# Designing a minibinder against Helicobacter UPF0102 protein NCTC12410_01657

This site on the Helicobacter UPF0102 protein NCTC12410_01657 mixes exposed backbone, hydrophobic side chains and charged groups. A binder has to cover the nonpolar surface while compensating the polar groups for the water they lose.

Target sequence: MPTHTPRNQSRSKGVAGEEKACKWLESKGFKILARNYCTQFGEIDIIALRDNLLHFIEVKTFAADSLSPRYAITTKKLEKIYASIDVLLFTCRDLWLATESTIPKCKHDTYAIIRTLQALHIDPQNCQYCVDALLIWGDNIELLENISLE

Starting minibinder, 93 residues: SKEVFEELLRKVANGEIESIDDLMEFLEKNMPGARPYEGGGLIIPPFEKDENTKEELRELRKQAKERGADPRFVEDLIELLADNLDIPLEDVQ

Folding the sequences together gives this model.
Amino acid sequence: MPTHTPRNQSRSKGVAGEEKACKWLESKGFKILARNYCTQFGEIDIIALRDNLLHFIEVKTFAADSLSPRYAITTKKLEKIYASIDVLLFTCRDLWLATESTIPKCKHDTYAIIRTLQALHIDPQNCQYCVDALLIWGDNIELLENISLE
Amino acid sequence: SKEVFEELLRKVANGEIESIDDLMEFLEKNMPGARPYEGGGLIIPPFEKDENTKEELRELRKQAKERGADPRFVEDLIELLADNLDIPLEDVQ
């Protein structure tokens, strides 16, 4: 069954754009922890780590000929992102010491993140984090870090 | 505020706002509570909605299309407004 609607597919059908975003982020030293991380509050396009800072990244594509791409985020969307971050951090705390056989299937995405953080010796409860926008148009990619100011 | 929303719709329909740059300039200047962030984007509060809001968005799409507006801008705007107003996008198709 398809995972998106026809009109939203043209905007959220950034599978090629998401892959391009992940490769670009990796080239900038990011470790990708998750893609399309879903909670009851919404979806986070990319979760990545660099220098003990967790980045929660929204990917936005623009026309290739855009002269000055910009991104507007609503306070409602930002609240949904923060709610999803809280879910992630709580689940990481709750399941940090769990064995794989005890993890419900609905938590497998989070458990994969936990395993990666453990391999890197990173405790997410001690990480700072930020919300970023990654803008893509034509051959250009720009990361706007920390769009969720205090 | 509902007044800012209605003015936005009028300016889009008549071509005074025809790009993301125009939209961001309008919102930053006219929307109480809009906050710029580094890199030129905005954090914006929700507009107020009423029983006419869905039809207003449908009419906006029609009016902008009739004057030859860039369909990518129009669809991006409709999606932003629907998300801001907590209206499912399928309801304003």
């Amino acid at each position: 069954m398809p995972t998106h609607t026809p009109r939203n597919q043209s905007r959220s059908k950034g599978v090629a754009g998401e892959e391009k975003a992940c490769k670009w982020l990796e080239s900038k030293g990011f470790k990708i922890l998750a893609r399309n991380y879903c909670t009851q509050f919404g979806e986070i396009d990319i979760i990545a780590l660099r220098d003990n800072l967790l980045h929660f990244i929204e990917v936005k594509t623009f026309a290739a000929d855009s002269l000055s791409p910009r991104y507007a985020i609503t306070t409602k969307k930002l609240e949904k992102i923060y709610a999803s971050i809280d879910v992630l951090l709580f689940t990481c705390r709750d399941l940090w010491l769990a064995t794989e056989s005890t993890i419900p299937k609905c938590k497998h995405d989070t458990y994969a993140i936990i395993r990666t953080l453990q391999a890197l010796h990173i405790d997410p409860q001690n990480c700072q984090y930020c919300v970023d926008a990654l803008l893509i148009w034509g051959d250009n990619i720009e990361l706007l870090e920390n769009i969720s100011l205090e | 505020s509902k007044e800012v929303f209605e003015e936005l719709l009028r300016k889009v329909a008549n071509g005074e706002i025809e790009s993301i740059d125009d939209l961001m300039e309008f919102l930053e200047k006219n929307m109480p509570g809009a906050r710029p962030y580094e890199g030129g984007g905005l954090i914006i509060p929700p507009f107020e909605k009423d029983e006419n809001t869905k039809e207003e968005l449908r009419e906006l799409r029609k009016q902008a299309k009739e004057r030859g507006a860039d369909p990518r801008f129009v669809e991006d705007l409709i999606e932003l407004l629907a998300d801001n107003l907590d209206i499912p996008l399928e309801d304003v198709q």

All structures, and the direction of every change in binding, come from computation and have not been checked by experiment.

At the start, binder Leu42 and Ile44 in strand 2 pair with the backbone of target Tyr71, Ile73 and Thr75, with further contacts from binder strand 1, helices 2 and 4, and a loop. Each variant makes two replacements in the best design so far, so its outcome belongs to the pair.

## The paired strand and its flanking salt bridges

Variant 1 changes methionine 24 to tyrosine and isoleucine 44 to valine, and it ranks lower. Binder Met24 in helix 2 rests against target Arg70 and Ala72, while Ile44 covers target Thr74. The variant cannot be placed reliably, but a rigid ring may fit less well than methionine, and valine offers less packing surface.

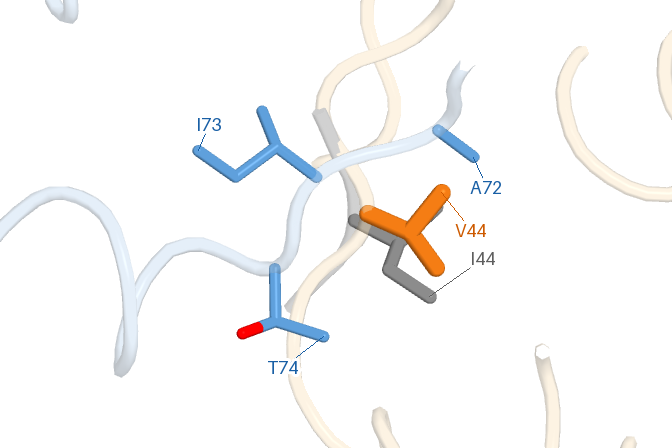
Isoleucine 44 to valine beside target Ala72, Ile73 and Thr74, with the old side chain gray, the new one orange and the target blue. Dashes in these pictures mark polar contacts in a single prediction; only those that persist from model to model count as bonds in the text.

Variant 2, arginine 72 to methionine with aspartate 86 to phenylalanine, is strongly disfavored by the calculation. Binder Arg72 in helix 4 and Asp86 in a loop form salt bridges with target Asp65 and Lys76, respectively. No dependable complex emerges, perhaps because hydrophobic side chains leave these target charges uncompensated.

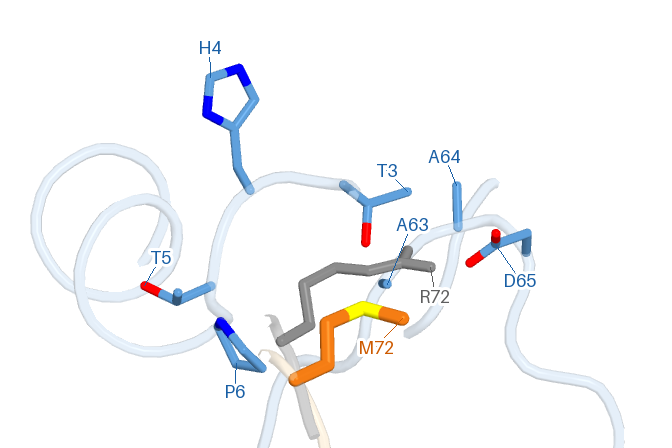
Arginine 72 to methionine near target Ala63, Ala64 and Asp65.

In variant 3, aspartate 21 to serine and tyrosine 37 to alanine are predicted to weaken binding greatly. Binder Asp21 in helix 2 pairs with target Arg70. Binder Tyr37 in strand 1 hydrogen-bonds to the backbone of target Tyr71 and lies against target Leu144 and Ile147. The new arrangement is uncertain, but the small replacements probably fill neither role.

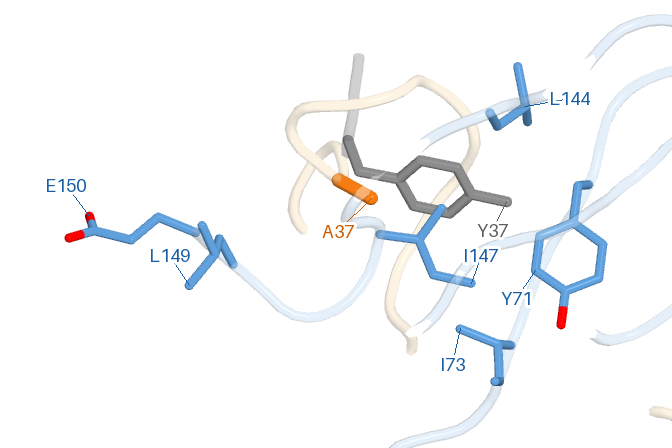
Tyrosine 37 to alanine near target Tyr71, Leu144 and Ile147.

## Helix 4 and the periphery

Variant 4 changes methionine 31 to glycine and aspartate 76 to glutamate, and it ranks far lower. Neither binder Met31, in a loop, nor Asp76, in helix 4, touches the target consistently in the starting design. The variant has no trustworthy placement, and contacts do not explain the result.

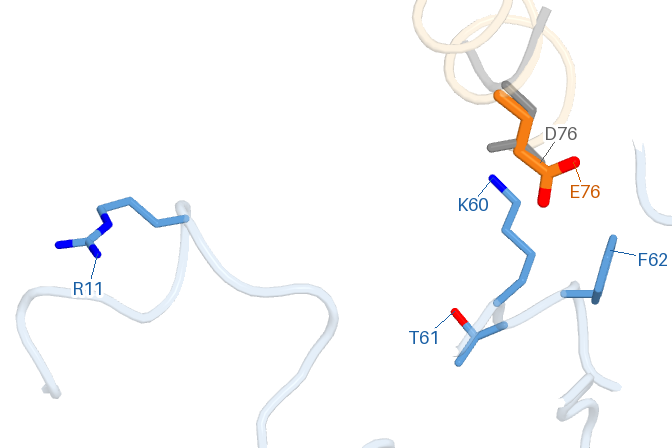
Aspartate 76 to glutamate near target Arg11, Lys60 and Phe62.

For variant 5, glutamate 75 to isoleucine with leucine 80 to lysine, the predicted effect is negative. In binder helix 4, Glu75 has no lasting partner on the target and Leu80 only grazes target Ala72. The new contacts are unresolved, though lysine may be costly to bury there.

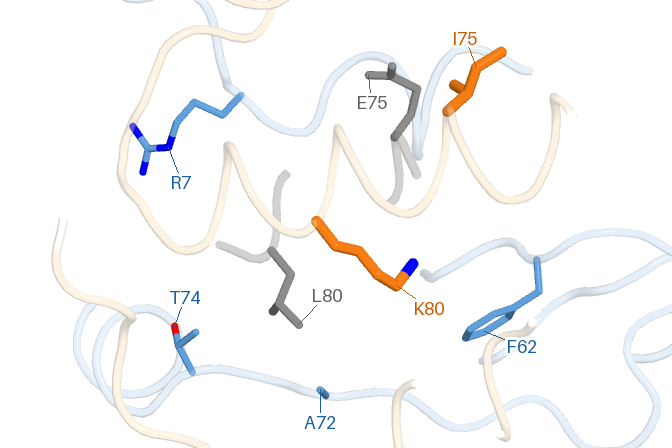
Leucine 80 to lysine and glutamate 75 to isoleucine, with target Arg7, Phe62, Ala72 and Thr74.

## Strands 1 and 2

Variant 6, aspartate 21 to glutamine with tyrosine 37 to valine, is disfavored by the calculation. No clear binding mode is found. Glutamine lacks the charge that complements target Arg70, and valine has no hydroxyl for the backbone of target Tyr71, so either loss could matter.

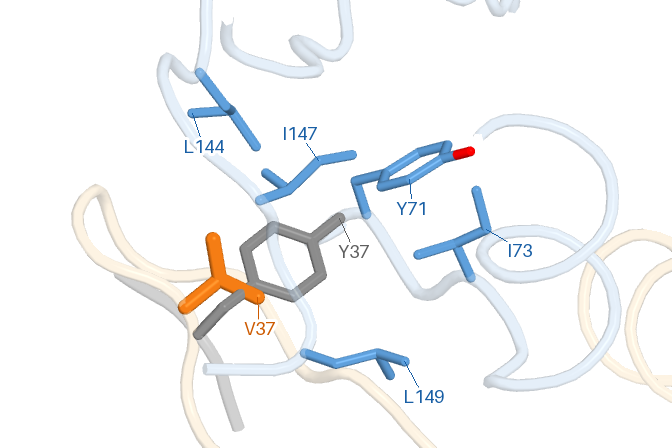
Tyrosine 37 to valine near target Tyr71, Leu144 and Ile147.

Variant 7 changes tyrosine 37 to proline and leucine 42 to phenylalanine, which is predicted to destabilize the complex severely. Its geometry is uncertain. Proline removes both the ring and a backbone hydrogen-bond donor, while phenylalanine may crowd the pairing with target Tyr71 and Ile73.

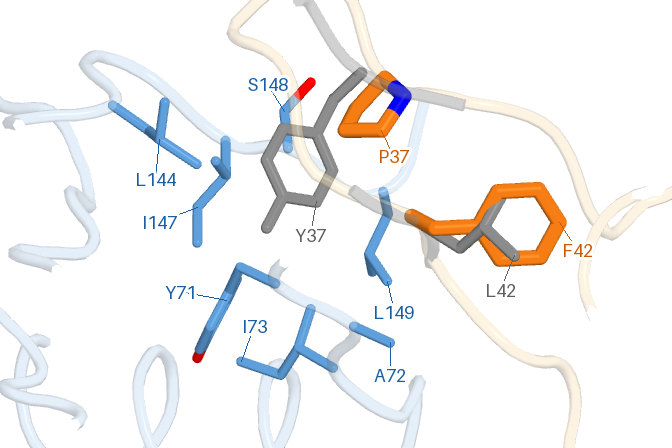
Leucine 42 to phenylalanine and tyrosine 37 to proline, with target Tyr71, Ile73 and Ile147.

## Helix 4, strand 2 and the adjoining loop

Variant 8, arginine 72 to proline with glutamate 79 to aspartate, is predicted to strengthen binding. Binder Pro72 lies against target Asp65 in place of the old salt bridge. Also in helix 4, Asp79 forms a salt bridge with target Lys60, whereas Glu79 has no steady partner.

The binder shifts, bringing its Asp76 against target Phe62 and into a hydrogen bond with the backbone of target Ala63. The shorter side chains may let the helix settle closer. Both replacements carry forward in the best design so far.

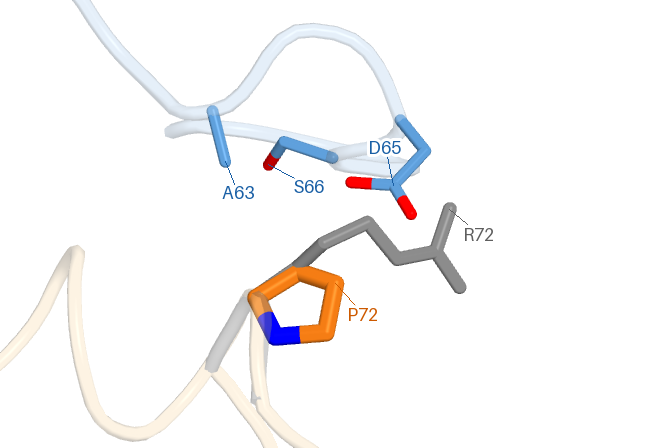
Arginine 72 to proline near target Ala63, Asp65 and Ser66, with the old binder superimposed on the new pose.

Variant 9 changes proline 45 to arginine and asparagine 84 to aspartate, and it ranks far lower. Binder loop position 45 only brushes target Thr74 and Thr75 with either residue. In helix 4, Asn84 hydrogen-bonds to the backbone of target Ala72 and Thr74 and to the Thr74 side chain, but Asp84 keeps only packing against Thr74. A likely reason is that aspartate lacks the amide's hydrogen-bond donor.

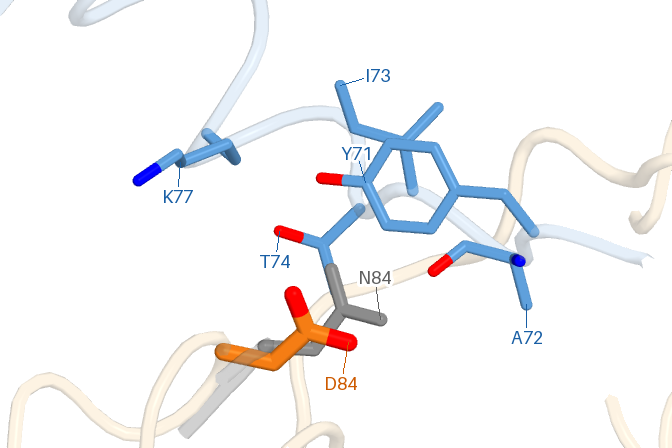
Asparagine 84 to aspartate beside target Ala72, Ile73 and Thr74.

In variant 10, proline 46 to tyrosine and phenylalanine 47 to tyrosine have a strongly negative predicted effect. Binder loop residue Pro46 sits against target Lys76, and its neighbor Phe47 skims target Thr74. The variant finds no convincing position, possibly because the loop depends on proline's rigidity.

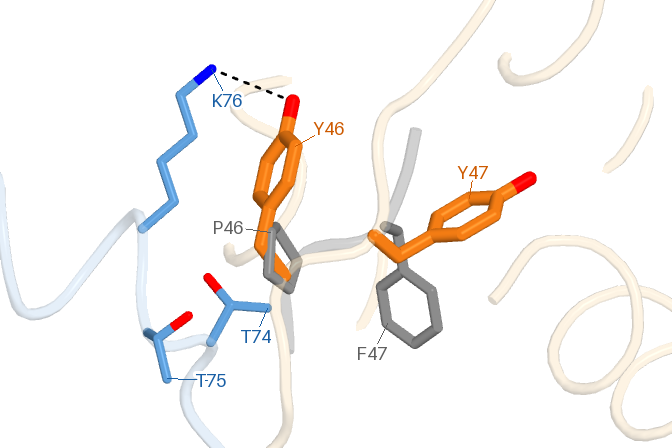
Proline 46 to tyrosine and phenylalanine 47 to tyrosine, with target Thr74, Thr75 and Lys76.

Variant 11, leucine 42 to serine with isoleucine 44 to leucine, is heavily disfavored by the calculation. The original residues pair with the target strand through backbone atoms, yet the variant yields no reliable complex. Their side chains may hold that backbone in place through hydrophobic packing and isoleucine's preference for strands.

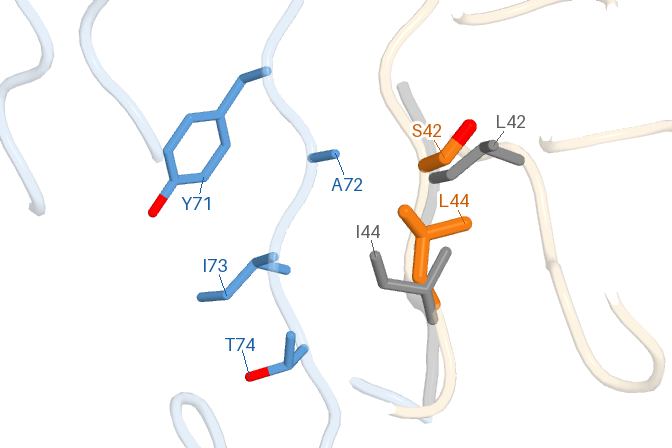
Isoleucine 44 to leucine and leucine 42 to serine along target Tyr71 through Thr74.

## Around target Phe62, Arg70 and Tyr71

Variant 12 changes isoleucine 20 to phenylalanine and arginine 35 to valine, and it ranks higher. In binder helix 2, Ile20 contacts only target Arg70, whereas Phe20 also reaches target Phe62 and Pro69. Binder position 35, in strand 1, stays in marginal contact with target Leu149, and binder Met24 loses target Ala72. The ring's broader packing is the likelier explanation, although it is not tested alone. Both replacements join the best design so far.

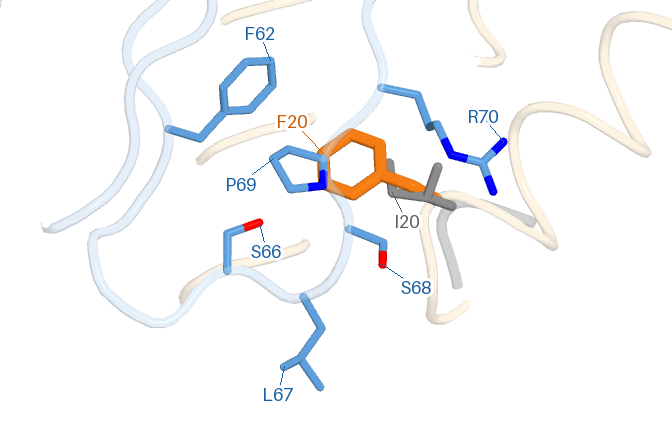
Isoleucine 20 to phenylalanine near target Phe62, Pro69 and Arg70.

Variant 13, glycine 41 to valine with leucine 42 to asparagine, is predicted to weaken binding sharply. Binder Gly41 lightly touches target Tyr71, right beside the backbone pairing made by Leu42. The new placement is unclear, but added bulk or lost hydrophobicity could disturb strand 2.

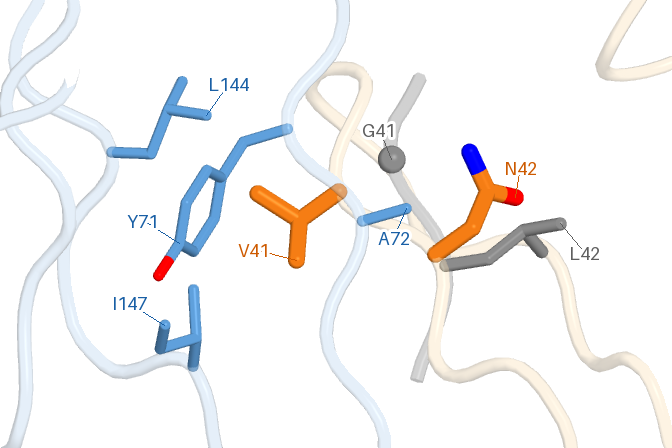
Leucine 42 to asparagine and glycine 41 to valine, with target Tyr71, Ala72, Leu144 and Ile147.

With leucine 42 to valine and aspartate 76 to serine, variant 14 ranks far lower. Binder Val42 keeps the backbone pairing, but Ser76 lets go of target Phe62 and Ala63. The binder shifts and loses packing from its Phe20, Ile44 and Pro46, suggesting that strand pairing alone cannot preserve the fit.

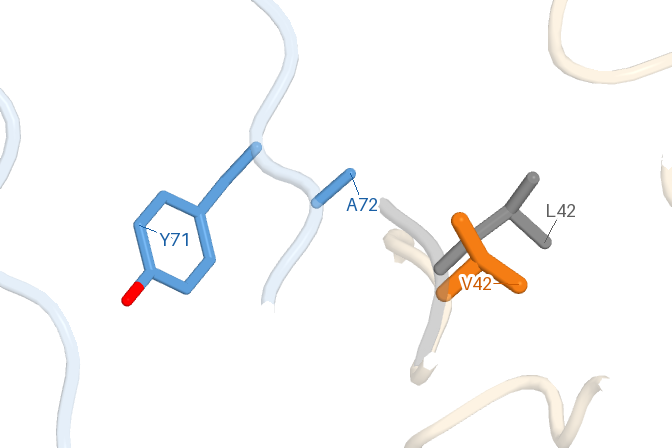
Leucine 42 to valine beside target Tyr71 and Ala72.

Variant 15, phenylalanine 20 to methionine with tyrosine 37 to proline, is predicted to destabilize the complex greatly. The binder moves, with Met20 retaining only target Arg70 and Pro37 only target Ile147. The lost aromatic packing and the missing hydrogen bond to target Tyr71 plausibly contribute.

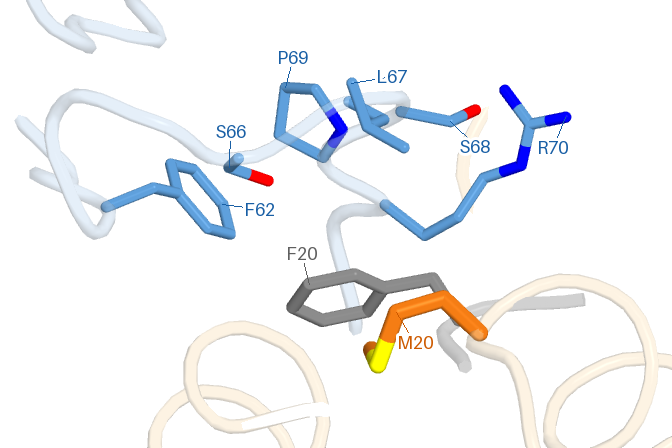
Phenylalanine 20 to methionine near target Phe62, Pro69 and Arg70.

## The binder's aspartates and strands

Variant 16 changes tyrosine 37 to valine and aspartate 83 to asparagine, and the predicted effect is strongly negative. Binder Val37 loses target Tyr71 and Leu144. In helix 4, Asp83 forms salt bridges with target Lys60 and Lys77 despite lying near target Glu58, whereas Asn83 hardly reaches Lys77. Any relief from charge repulsion appears too small to offset the combined losses.

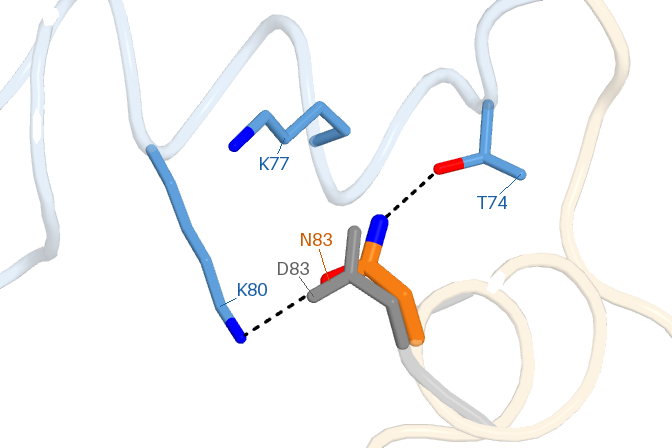
Aspartate 83 to asparagine near target Thr74, Lys77 and Lys80, with the old binder superimposed on the new pose.

Variant 17, aspartate 21 to tryptophan with aspartate 76 to tyrosine, is strongly disfavored by the calculation. Binder Trp21 lies against target Arg70 without a salt bridge. Binder Tyr76 still touches target Phe62, but its hydrogen bond moves from the backbone of target Ala63 to that of Arg70. The binder shifts, perhaps to accommodate the large rings, and its Phe20 and Gly40 lose target Arg70.

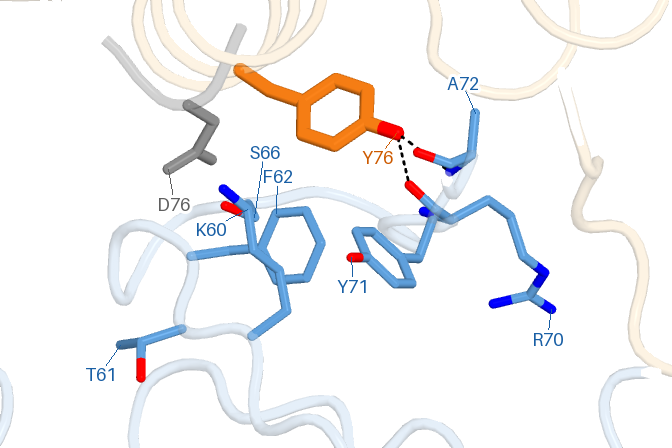
Aspartate 76 to tyrosine near target Phe62, Arg70 and Tyr71.

In variant 18, tyrosine 37 to proline and isoleucine 44 to leucine are predicted to weaken binding substantially. No well-defined complex results. Proline cannot reproduce tyrosine's hydrogen bond to target Tyr71, and leucine's different branching may fit poorly over target Thr74.

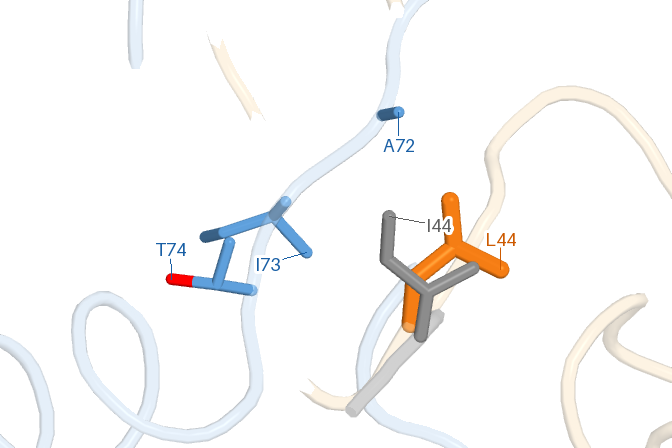
Isoleucine 44 to leucine beside target Ala72, Ile73 and Thr74.

## The whole interface

The best design overall is variant 12, which ranks far higher than the start. It carries isoleucine 20 to phenylalanine, arginine 35 to valine, arginine 72 to proline and glutamate 79 to aspartate.

Final sequence: SKEVFEELLRKVANGEIESFDDLMEFLEKNMPGAVPYEGGGLIIPPFEKDENTKEELRELRKQAKERGADPPFVEDLIDLLADNLDIPLEDVQ

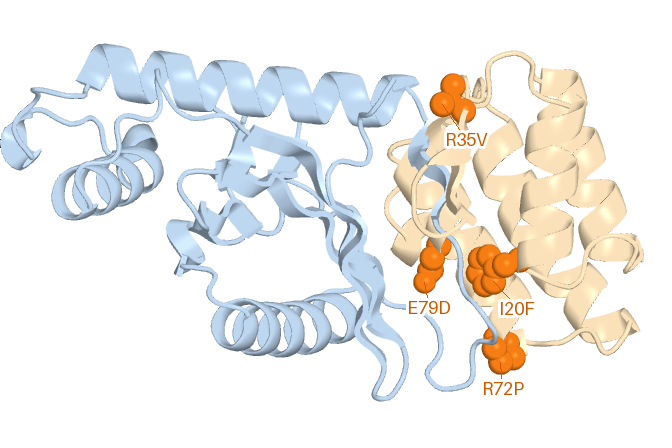
The final complex, with the target pale blue, the binder pale orange and side chains that differ from the start as orange spheres.

The predictions favor a binder strand that pairs with target Tyr71, Ile73 and Thr75 through hydrophobic Leu42 and Ile44. They also favor aromatic support from binder Phe20, over target Phe62, Pro69 and Arg70, and from binder Tyr37, which combines hydrophobic packing with a hydrogen bond to the target backbone.

Along binder helix 4, the favored set is compact Pro72, short Asp76, nonpolar Leu80 and the amide of Asn84. Acidic side chains complement the target's basic ones: in the final model, binder Asp21 meets target Arg70, Asp79 now meets target Lys13, Asp83 meets target Lys60 and Lys77, and Asp86 meets target Lys80.

Although the evidence comes from paired replacements, the predictions argue against removing the aromatic rings, altering the side chains of the paired strand, neutralizing the salt-bridging aspartates, or replacing binder Asp76 or Asn84, even with close chemical relatives.